The surface this antibody Fv covers is built from strands and their connecting loops, and it mixes hydrophobic side chains with polar and charged ones. It belongs to a GRAM domain-containing protein from a Marinimicrobia bacterium.

Target sequence: MNNTYYATEAEITCTGNDRVVTAEIDNFKFQDSLTAFIATNKIPMKWTGRVYVGNAHGMEFTTPGPKELAKAFSRRR

Starting design: VH: QVQLQQSGAELVKPGASVKLSCKASGYTFDFNEFHWVKQRPGQGLEWIGEIDTGFGSTNYNQIFEGKATLTVDKSSTTAYLQLSSLTSEDSAVYYCARRDDDPFVISYWGQGTSVTVSS VL: DIVMTQSPSSLTVTAGEKVTMTCKSSQSLFLEFLGLNFLTWYQQIPGQPPKLLIYWASTLASGVPDRFTGSGSGTDFTLTISSVQAEDLAVYYCQNLLSPRKTFGVGTKLELK

Predicted structure:
Amino acid sequence: MNNTYYATEAEITCTGNDRVVTAEIDNFKFQDSLTAFIATNKIPMKWTGRVYVGNAHGMEFTTPGPKELAKAFSRRR
Amino acid sequence: QVQLQQSGAELVKPGASVKLSCKASGYTFDFNEFHWVKQRPGQGLEWIGEIDTGFGSTNYNQIFEGKATLTVDKSSTTAYLQLSSLTSEDSAVYYCARRDDDPFVISYWGQGTSVTVSS
Amino acid sequence: DIVMTQSPSSLTVTAGEKVTMTCKSSQSLFLEFLGLNFLTWYQQIPGQPPKLLIYWASTLASGVPDRFTGSGSGTDFTLTISSVQAEDLAVYYCQNLLSPRKTFGVGTKLELK
């Protein structure tokens, strides 16, 4: 178990219209799952081997997941 | 087919607390929500709040903060509404409701639980 | 919080009449990311729990007769019943599903003469 720290937001793409939003996420499990919040609506997303994918509102969403933040604490200047 | 079975009618005294239940059966999605709605006799629908079945996180209508407490038992897919410090204003029918998985909108409603606060 | 204003408060009509009721939100319910209006309509027949009628402002829920039509976008929404039937006697509620507080309108009561 590594002490890697991740952002609490991720870029979410709606594949049907190619639009992207930055959304708050929760319960992130690296290369397994996360929950995205779009307009206070939960979208559970599962890792597919390349991106996280979720379905809601008759639409499909993808995300690469949250950015890793470990570098922020190691930055010298 | 999702079904919501609510607990039976309650007759309680002012100042007491009551805990209502709503059991979901049928297909359930790991991260879904229970919503609670109050309706006084002859009055409209009033959204109390929501609680998810995955993480137990809550979101309350501000006017019910301190009055209502939402909890969930994930293993039995049962949601609970606790009402504290009951007054006659709390006499109402209380509904639980739940989102469908697709479309993700509130589609399923319980039969309602009547709460009567009487001296 | 988004305030939901429904009008009129009640309607008394004869069977077969066309009825229109409105729901206005204090802020837009249109989410550009999805291209959807997060507005639902419910029907509540006396003595019954609410029933989902229309979602995303204009999509009929399963089993809802096609005499029901939802329309509008942004802040102004309309529910229309093209030819009212006896079973349509109910209170109709709109609800905002966009904001954290998922408020209802106060309802429009539909009565037949």

None of these binders has been made or assayed, so every structure and binding effect here is a prediction. Numbering runs sequentially along each chain. Each candidate is built on the current lead, initially the starting design, and compared with it.

## Candidate 1

Swapping heavy-chain phenylalanine 31 to valine and light-chain phenylalanine 33 to leucine is predicted to weaken binding. In the lead, heavy-chain Phe31 (CDR-H1) rests on the target's Pro44. Light-chain Phe33 (CDR-L1) nestles among the target's Ile12, Cys14, Arg19, Val20, Val21, Ile38 and Phe61, a mostly hydrophobic pocket. The candidate cannot be placed reliably, so lost ring packing is only a plausible cause.

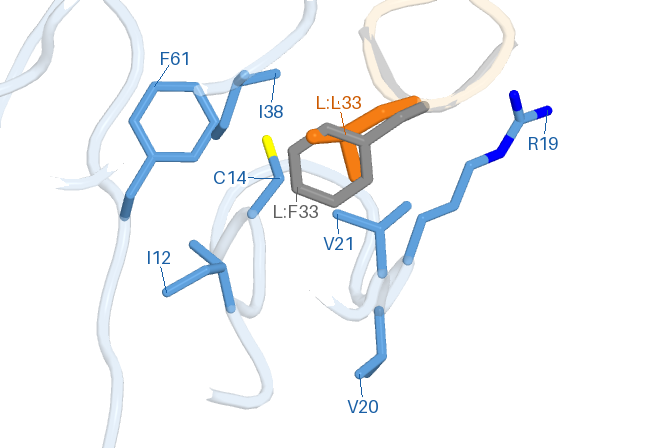
Light-chain phenylalanine 33 to leucine near the target's Ile12, Val21 and Phe61, with the old side chain gray, the new one orange and target residues blue. Only one of the repeated predictions is pictured each time, with dashes for its possible hydrogen bonds; only those that persist from model to model count as bonds in the text.

## Candidate 2

Heavy-chain aspartate 102 to threonine with light-chain phenylalanine 33 to glycine ranks lower. Heavy-chain Asp102 (CDR-H3) only grazes the target's His57 and Gly58, whereas glycine leaves no side chain to fill the pocket. That looks like the costlier swap, but no dependable binding geometry emerges.

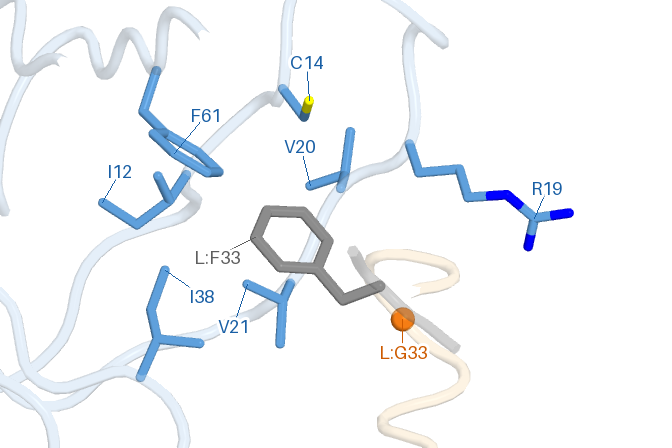
Light-chain phenylalanine 33 to glycine, with the target's Cys14, Val21 and Ile38.

## Candidate 3

Heavy-chain aspartate 52 to tryptophan, heavy-chain phenylalanine 55 to tyrosine and light-chain glutamate 32 to glutamine give a predicted loss. In CDR-H2, the lead's Asp52 lies against the target's Lys42, and its Phe55 against Asn27 and Thr35. Light-chain Glu32 makes a backbone hydrogen bond to the target's Arg19. Removing acids near basic residues may hurt, though the new placement is too uncertain to tell.

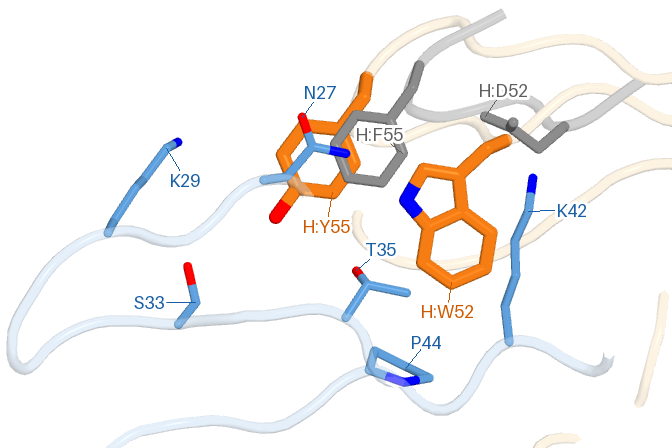
Heavy-chain aspartate 52 to tryptophan and phenylalanine 55 to tyrosine, near the target's Asn27, Thr35 and Lys42.

## Candidate 4

With heavy-chain phenylalanine 29 to isoleucine and heavy-chain aspartate 52 to alanine, the design is predicted to bind more weakly. The swaps take a CDR-H1 ring away from the target's Pro44 and a negative charge away from its Lys42. Either could matter, and the model settles on no convincing arrangement.

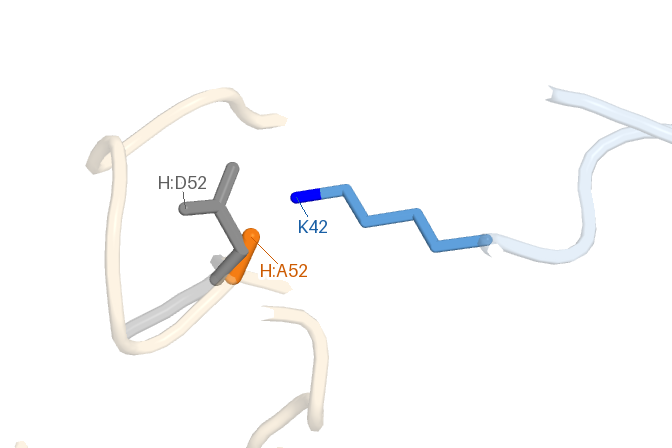
Heavy-chain aspartate 52 to alanine beside the target's Lys42, with the variant laid onto the earlier design's pose.

## Candidate 5

Light-chain glutamate 32 to aspartate plus light-chain proline 100 to arginine leaves predicted binding about the same. The shorter acid keeps its backbone hydrogen bond to the target's Arg19 and adds a salt bridge to it. In CDR-L3, arginine leans on the target's Thr40 as proline does. The extra charge pair brings no evident benefit, and the lead stays.

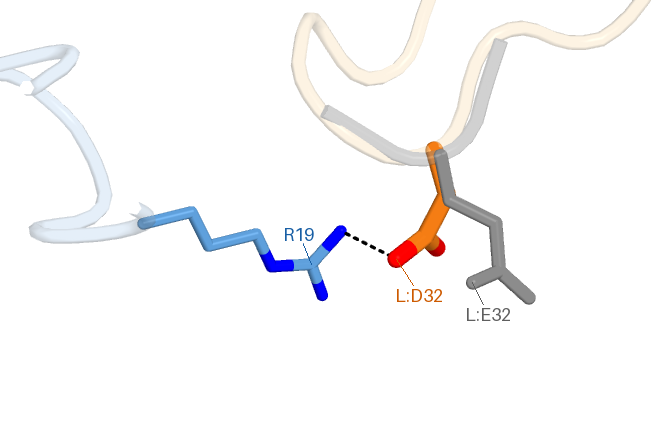
Light-chain glutamate 32 to aspartate, with the target's Arg19.

## Candidate 6

Heavy-chain glutamate 33 to aspartate and light-chain proline 100 to leucine rank level with the lead. The CDR-H1 acid goes from brushing the target's Thr40 and Lys42 to forming a salt bridge with Lys42. The new leucine maintains contact with the target's Thr40, and light-chain Leu36 reaches the target's His57. Light-chain position 100 seems tolerant, but neither swap is kept.

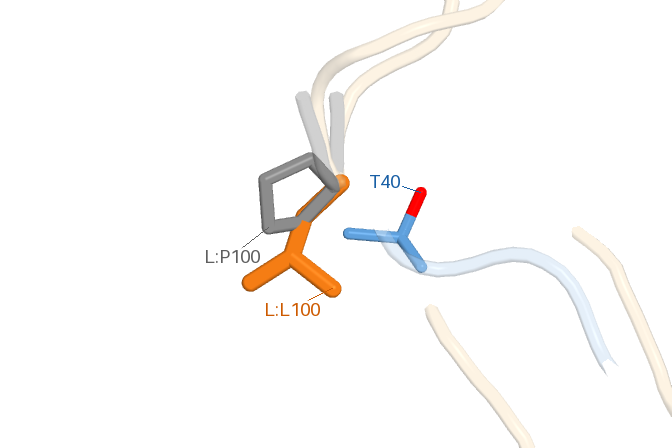
Light-chain proline 100 to leucine, with the target's Thr40.

## Candidate 7

A predicted loss follows heavy-chain phenylalanine 31 to aspartate and light-chain phenylalanine 33 to isoleucine. A charge replaces the ring on the target's Pro44, and a smaller, branched side chain replaces the ring in the pocket. Both could erode hydrophobic packing, although the modelled complex is too doubtful to show it.

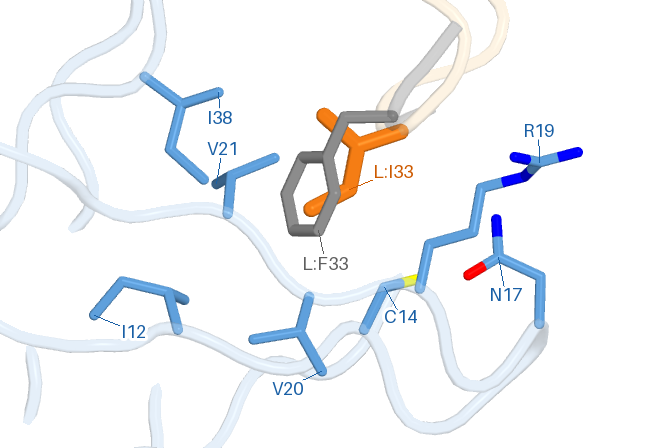
Light-chain phenylalanine 33 to isoleucine, with the target's Cys14, Arg19 and Val21.

## Candidate 8

Heavy-chain aspartate 52 to alanine, light-chain leucine 31 to valine and light-chain leucine 34 to glutamine rank lower. In the lead's CDR-L1, Leu31 touches the target's Ala39, while Leu34 covers its Met59 and Phe61. A polar amide probably suits that greasy patch poorly, but the acid beside the target's Lys42 is also gone, and the docking is unresolved.

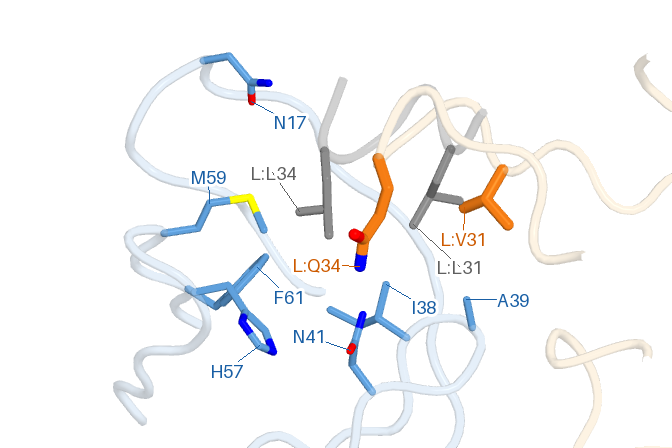
Light-chain leucine 34 to glutamine and leucine 31 to valine, near the target's Ala39, Met59 and Phe61.

## Candidate 9

Pairing heavy-chain aspartate 52 to alanine with light-chain phenylalanine 33 to tyrosine is predicted to weaken binding. Tyrosine keeps the ring but brings a hydroxyl to a largely nonpolar pocket. There is no trustworthy structure to inspect, and the alanine, shared with other losing candidates, could be responsible instead.

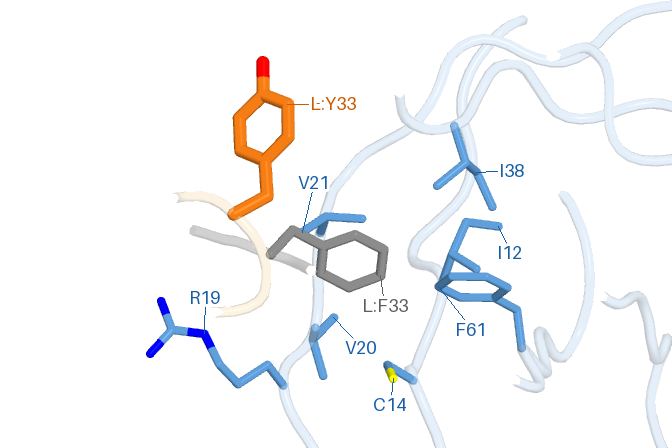
Light-chain phenylalanine 33 to tyrosine, with the target's Ile12, Ile38 and Phe61.

## Candidate 10

Light-chain leucine 36 to arginine together with light-chain lysine 102 to arginine is predicted to strengthen binding. In CDR-L3, Arg102 retains the lysine's hydrogen bond to the target's Thr40 and also bonds to that residue's backbone, plausibly because guanidinium offers more donors. In CDR-L1, Arg36 only skims the target's Met59, which leucine sits against, and Leu31 leaves the target's Ala39.

Elsewhere, heavy-chain Asp102 gains a hydrogen bond to the target's His57 backbone, and heavy-chain Pro103 meets the target's Ile43 and Ala56. Credit cannot be split between the swaps, and both enter the new lead.

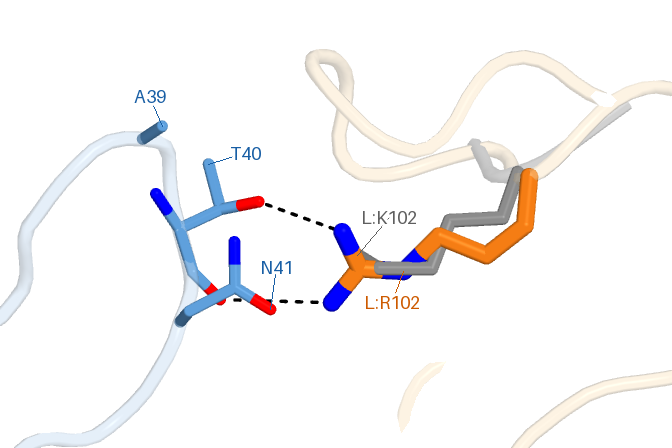
Light-chain lysine 102 to arginine, with the target's Ala39, Thr40 and Asn41.

## Candidate 11

Heavy-chain phenylalanine 55 to aspartate, light-chain glycine 35 to glutamate and light-chain proline 100 to tyrosine bring a predicted gain. Heavy-chain Asp55 trades ring contact with the target's Asn27 for a salt bridge to Lys42. Light-chain Glu35 pairs with the target's Arg19, where glycine has no stable contact, and light-chain Tyr100 stays on the target's Thr40.

Light-chain Leu31 also returns to the target's Ala39, and light-chain Leu98 makes a backbone hydrogen bond to Thr40. Charge pairing is a reasonable explanation, though candidates 5 and 6 show that a new salt bridge need not help. All three swaps carry forward.

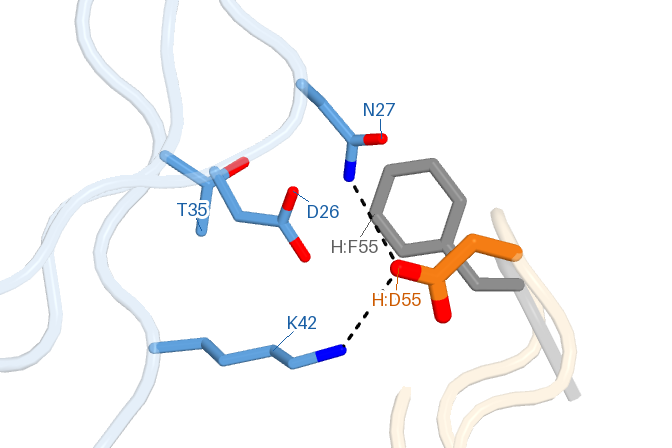
Heavy-chain phenylalanine 55 to aspartate, near the target's Asp26, Asn27 and Lys42.

## Candidate 12

Heavy-chain aspartate 102 to asparagine with light-chain phenylalanine 33 to isoleucine ranks below the current lead. Asparagine still touches the target's His57 but loses the hydrogen bond to its backbone. Isoleucine holds on to the target's Cys14, Asn17, Arg19 and Val21 while giving up Ile12, Thr13, Val20, Ile38 and Phe61. The pocket looks underfilled, and new contacts with the target's Phe37 and Ala39 apparently fail to compensate.

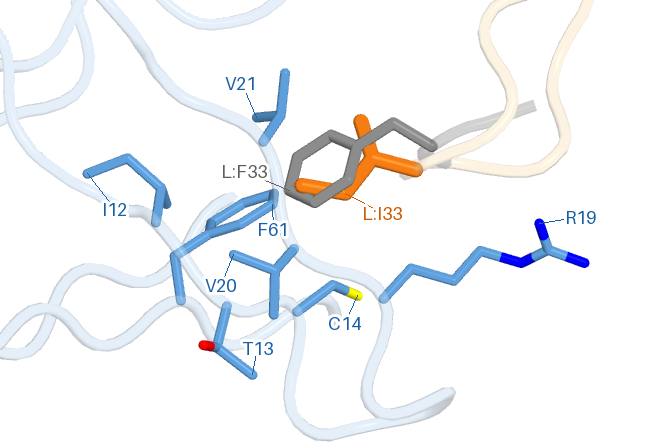
Light-chain phenylalanine 33 to isoleucine, with the target's Ile12, Thr13, Val21 and Phe61.

## Candidate 13

Heavy-chain serine 57 to arginine and light-chain phenylalanine 33 to leucine are predicted to bind far more weakly. The CDR-H2 arginine abandons serine's hydrogen bond to the target's Lys42, instead pairing with Asp26 and lying against Phe37. Leucine sheds the same pocket contacts as isoleucine. Poor filling probably contributes, as may a positive charge near the target's Lys42.

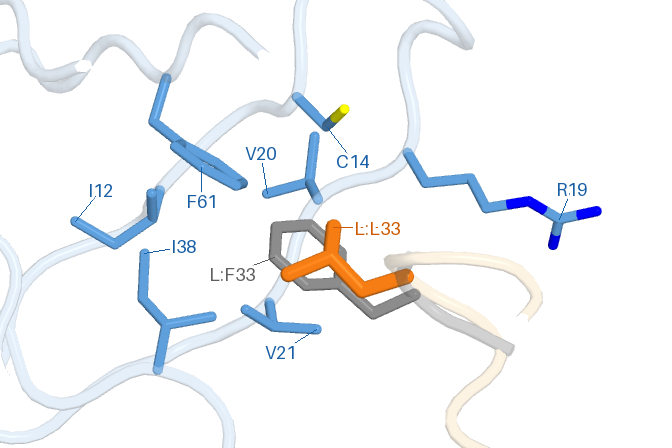
Light-chain phenylalanine 33 to leucine, with the target's Ile12, Val20, Ile38 and Phe61.

## Candidate 14

Two CDR-H3 swaps, heavy-chain aspartate 102 to tyrosine and heavy-chain phenylalanine 104 to methionine, produce a predicted loss. Tyrosine drops the bond to the target's His57 backbone and merely grazes Asn55 and Ala56. Methionine keeps the ring's contacts with the target's Ile38, Asn41 and Ile43 but misses Ala56 and Met59. The loop's grip appears looser, despite a new backbone hydrogen bond from light-chain Leu97 to the target's Asn41.

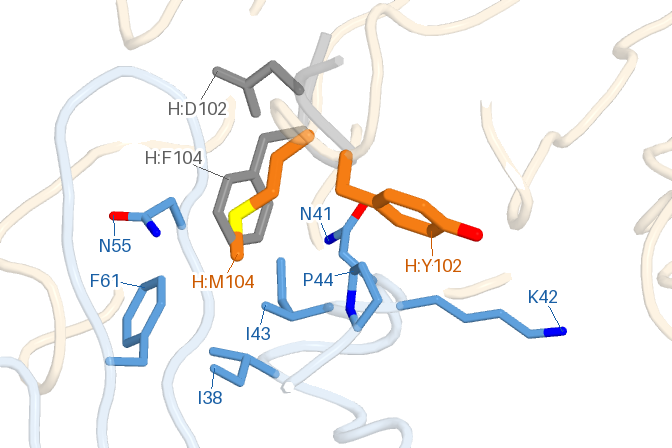
Heavy-chain phenylalanine 104 to methionine and aspartate 102 to tyrosine, near the target's Ile38, Ile43 and Asn55.

## Candidate 15

The design ranks lower with heavy-chain aspartate 102 to tyrosine and light-chain glutamate 35 to glycine. This time tyrosine rests on the target's His57, still without the hydrogen bond. Returning to glycine removes the salt bridge to the target's Arg19. The result suggests that at least one of these acids is useful.

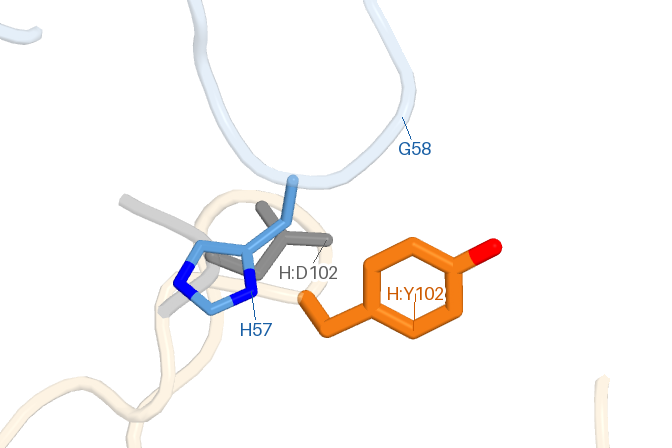
Heavy-chain aspartate 102 to tyrosine near the target's His57 and Gly58, with the old binder laid onto the new pose.

## Candidate 16

Heavy-chain arginine 99 to proline plus light-chain serine 99 to phenylalanine is predicted to weaken binding. Neither arginine nor proline holds a persistent target contact here, and the light-chain residue just brushes the target's Thr40 either way. The contacts don't explain the loss, though proline might distort CDR-H3.

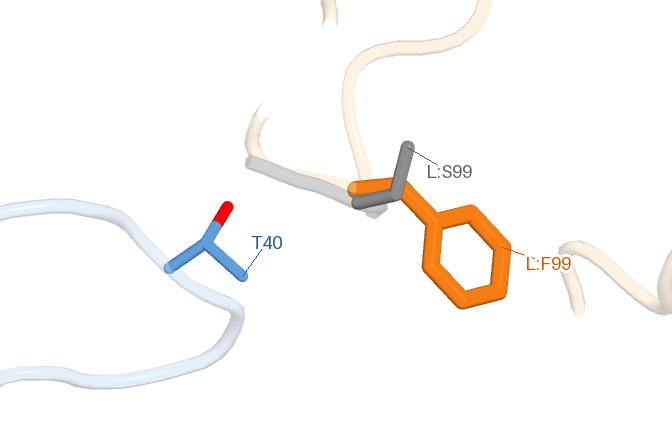
Light-chain serine 99 to phenylalanine, with the target's Thr40.

## Candidate 17

With heavy-chain phenylalanine 104 to leucine and light-chain leucine 34 to valine, the design is predicted to bind more tightly. Heavy-chain Leu104 keeps the target's Asn41, Ile43 and Ala56 while releasing Ile38 and Met59. Light-chain Val34 still covers the target's Met59 and Phe61.

Around them, heavy-chain Asp102 adds hydrogen bonds with the target's Ala56 and His57, and light-chain Arg36 settles on Met59, although light-chain Phe38 leaves Ala39. The trimmed side chains may let their neighbors seat better. Size alone is unlikely to explain it, since the candidate carrying methionine at heavy-chain 104 ranks lower. Both swaps join the lead.

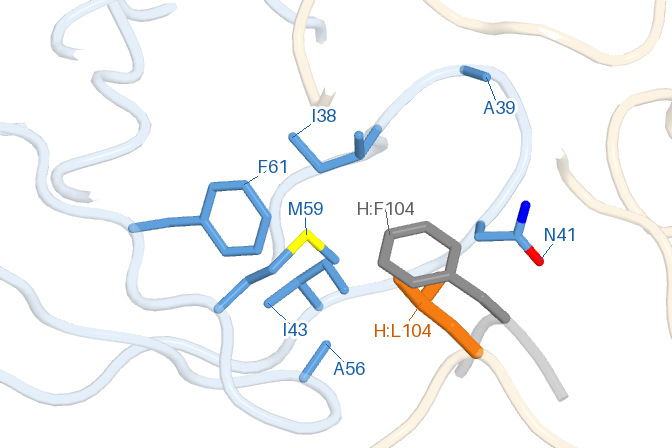
Heavy-chain phenylalanine 104 to leucine, with the target's Asn41, Ile43, Ala56 and Met59.

## Candidate 18

Heavy-chain asparagine 32 to serine, light-chain phenylalanine 38 to leucine and light-chain leucine 60 to arginine give a predicted loss. The first (CDR-H1) and last (CDR-L2) have no lasting target contact before or after. Light-chain Leu38 lies against the target's His57, whereas the ring skims Asn41. Heavy-chain Asp102 loses its newly added bonds with the target's Ala56 and His57, and heavy-chain Asp55 loses one to Asn27, so the cost may be indirect.

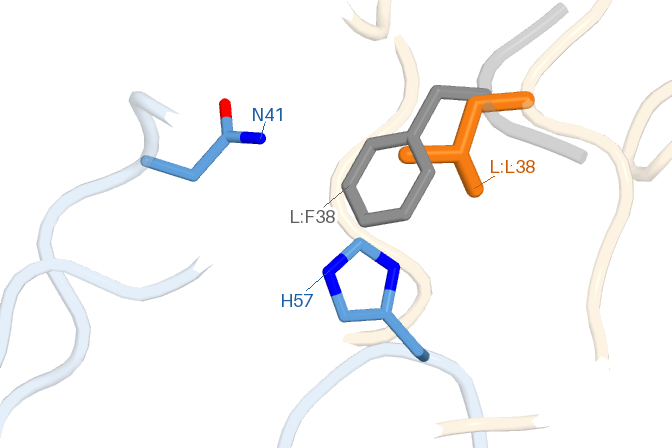
Light-chain phenylalanine 38 to leucine, with the target's Asn41 and His57.

## What this target wants

The best design is candidate 17, which includes the swaps from candidates 10 and 11. It ranks far higher than the start, and its interface is predicted with confidence.

Final design: VH: QVQLQQSGAELVKPGASVKLSCKASGYTFDFNEFHWVKQRPGQGLEWIGEIDTGDGSTNYNQIFEGKATLTVDKSSTTAYLQLSSLTSEDSAVYYCARRDDDPLVISYWGQGTSVTVSS VL: DIVMTQSPSSLTVTAGEKVTMTCKSSQSLFLEFVERNFLTWYQQIPGQPPKLLIYWASTLASGVPDRFTGSGSGTDFTLTISSVQAEDLAVYYCQNLLSYRRTFGVGTKLELK

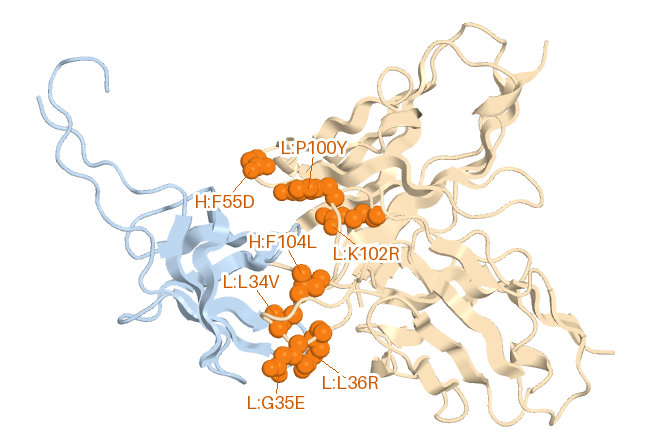
The whole final complex, with the target pale blue, the binder pale orange and side chains that differ from the start as orange spheres.

The predictions favor phenylalanine at light-chain 33, filling the pocket around the target's Ile12, Val21, Ile38 and Phe61. Every candidate replacing it ranks lower, though each also carries another swap. Compact hydrophobic residues fit nearby: light-chain Val34 on the target's Met59 and Phe61, and heavy-chain Leu104 on Ile43 and Ala56. Heavy-chain Phe31 supplies a ring against the target's Pro44.

On the polar side, they favor heavy-chain Asp52, Asp55 and Ser57 around the target's Lys42, and light-chain Glu35 opposite Arg19. Heavy-chain Asp102 hydrogen-bonds to the backbone of the target's Ala56 and His57, and light-chain Arg102 to Thr40. Light-chain position 100 accepts varied side chains.

The modelled results argue against shrinking the pocket ring, replacing heavy-chain Asp52 or Asp102, and counting on any new salt bridge to help. Because the swaps all come in combinations, the evidence is firmer for these groups of residues than for any single one.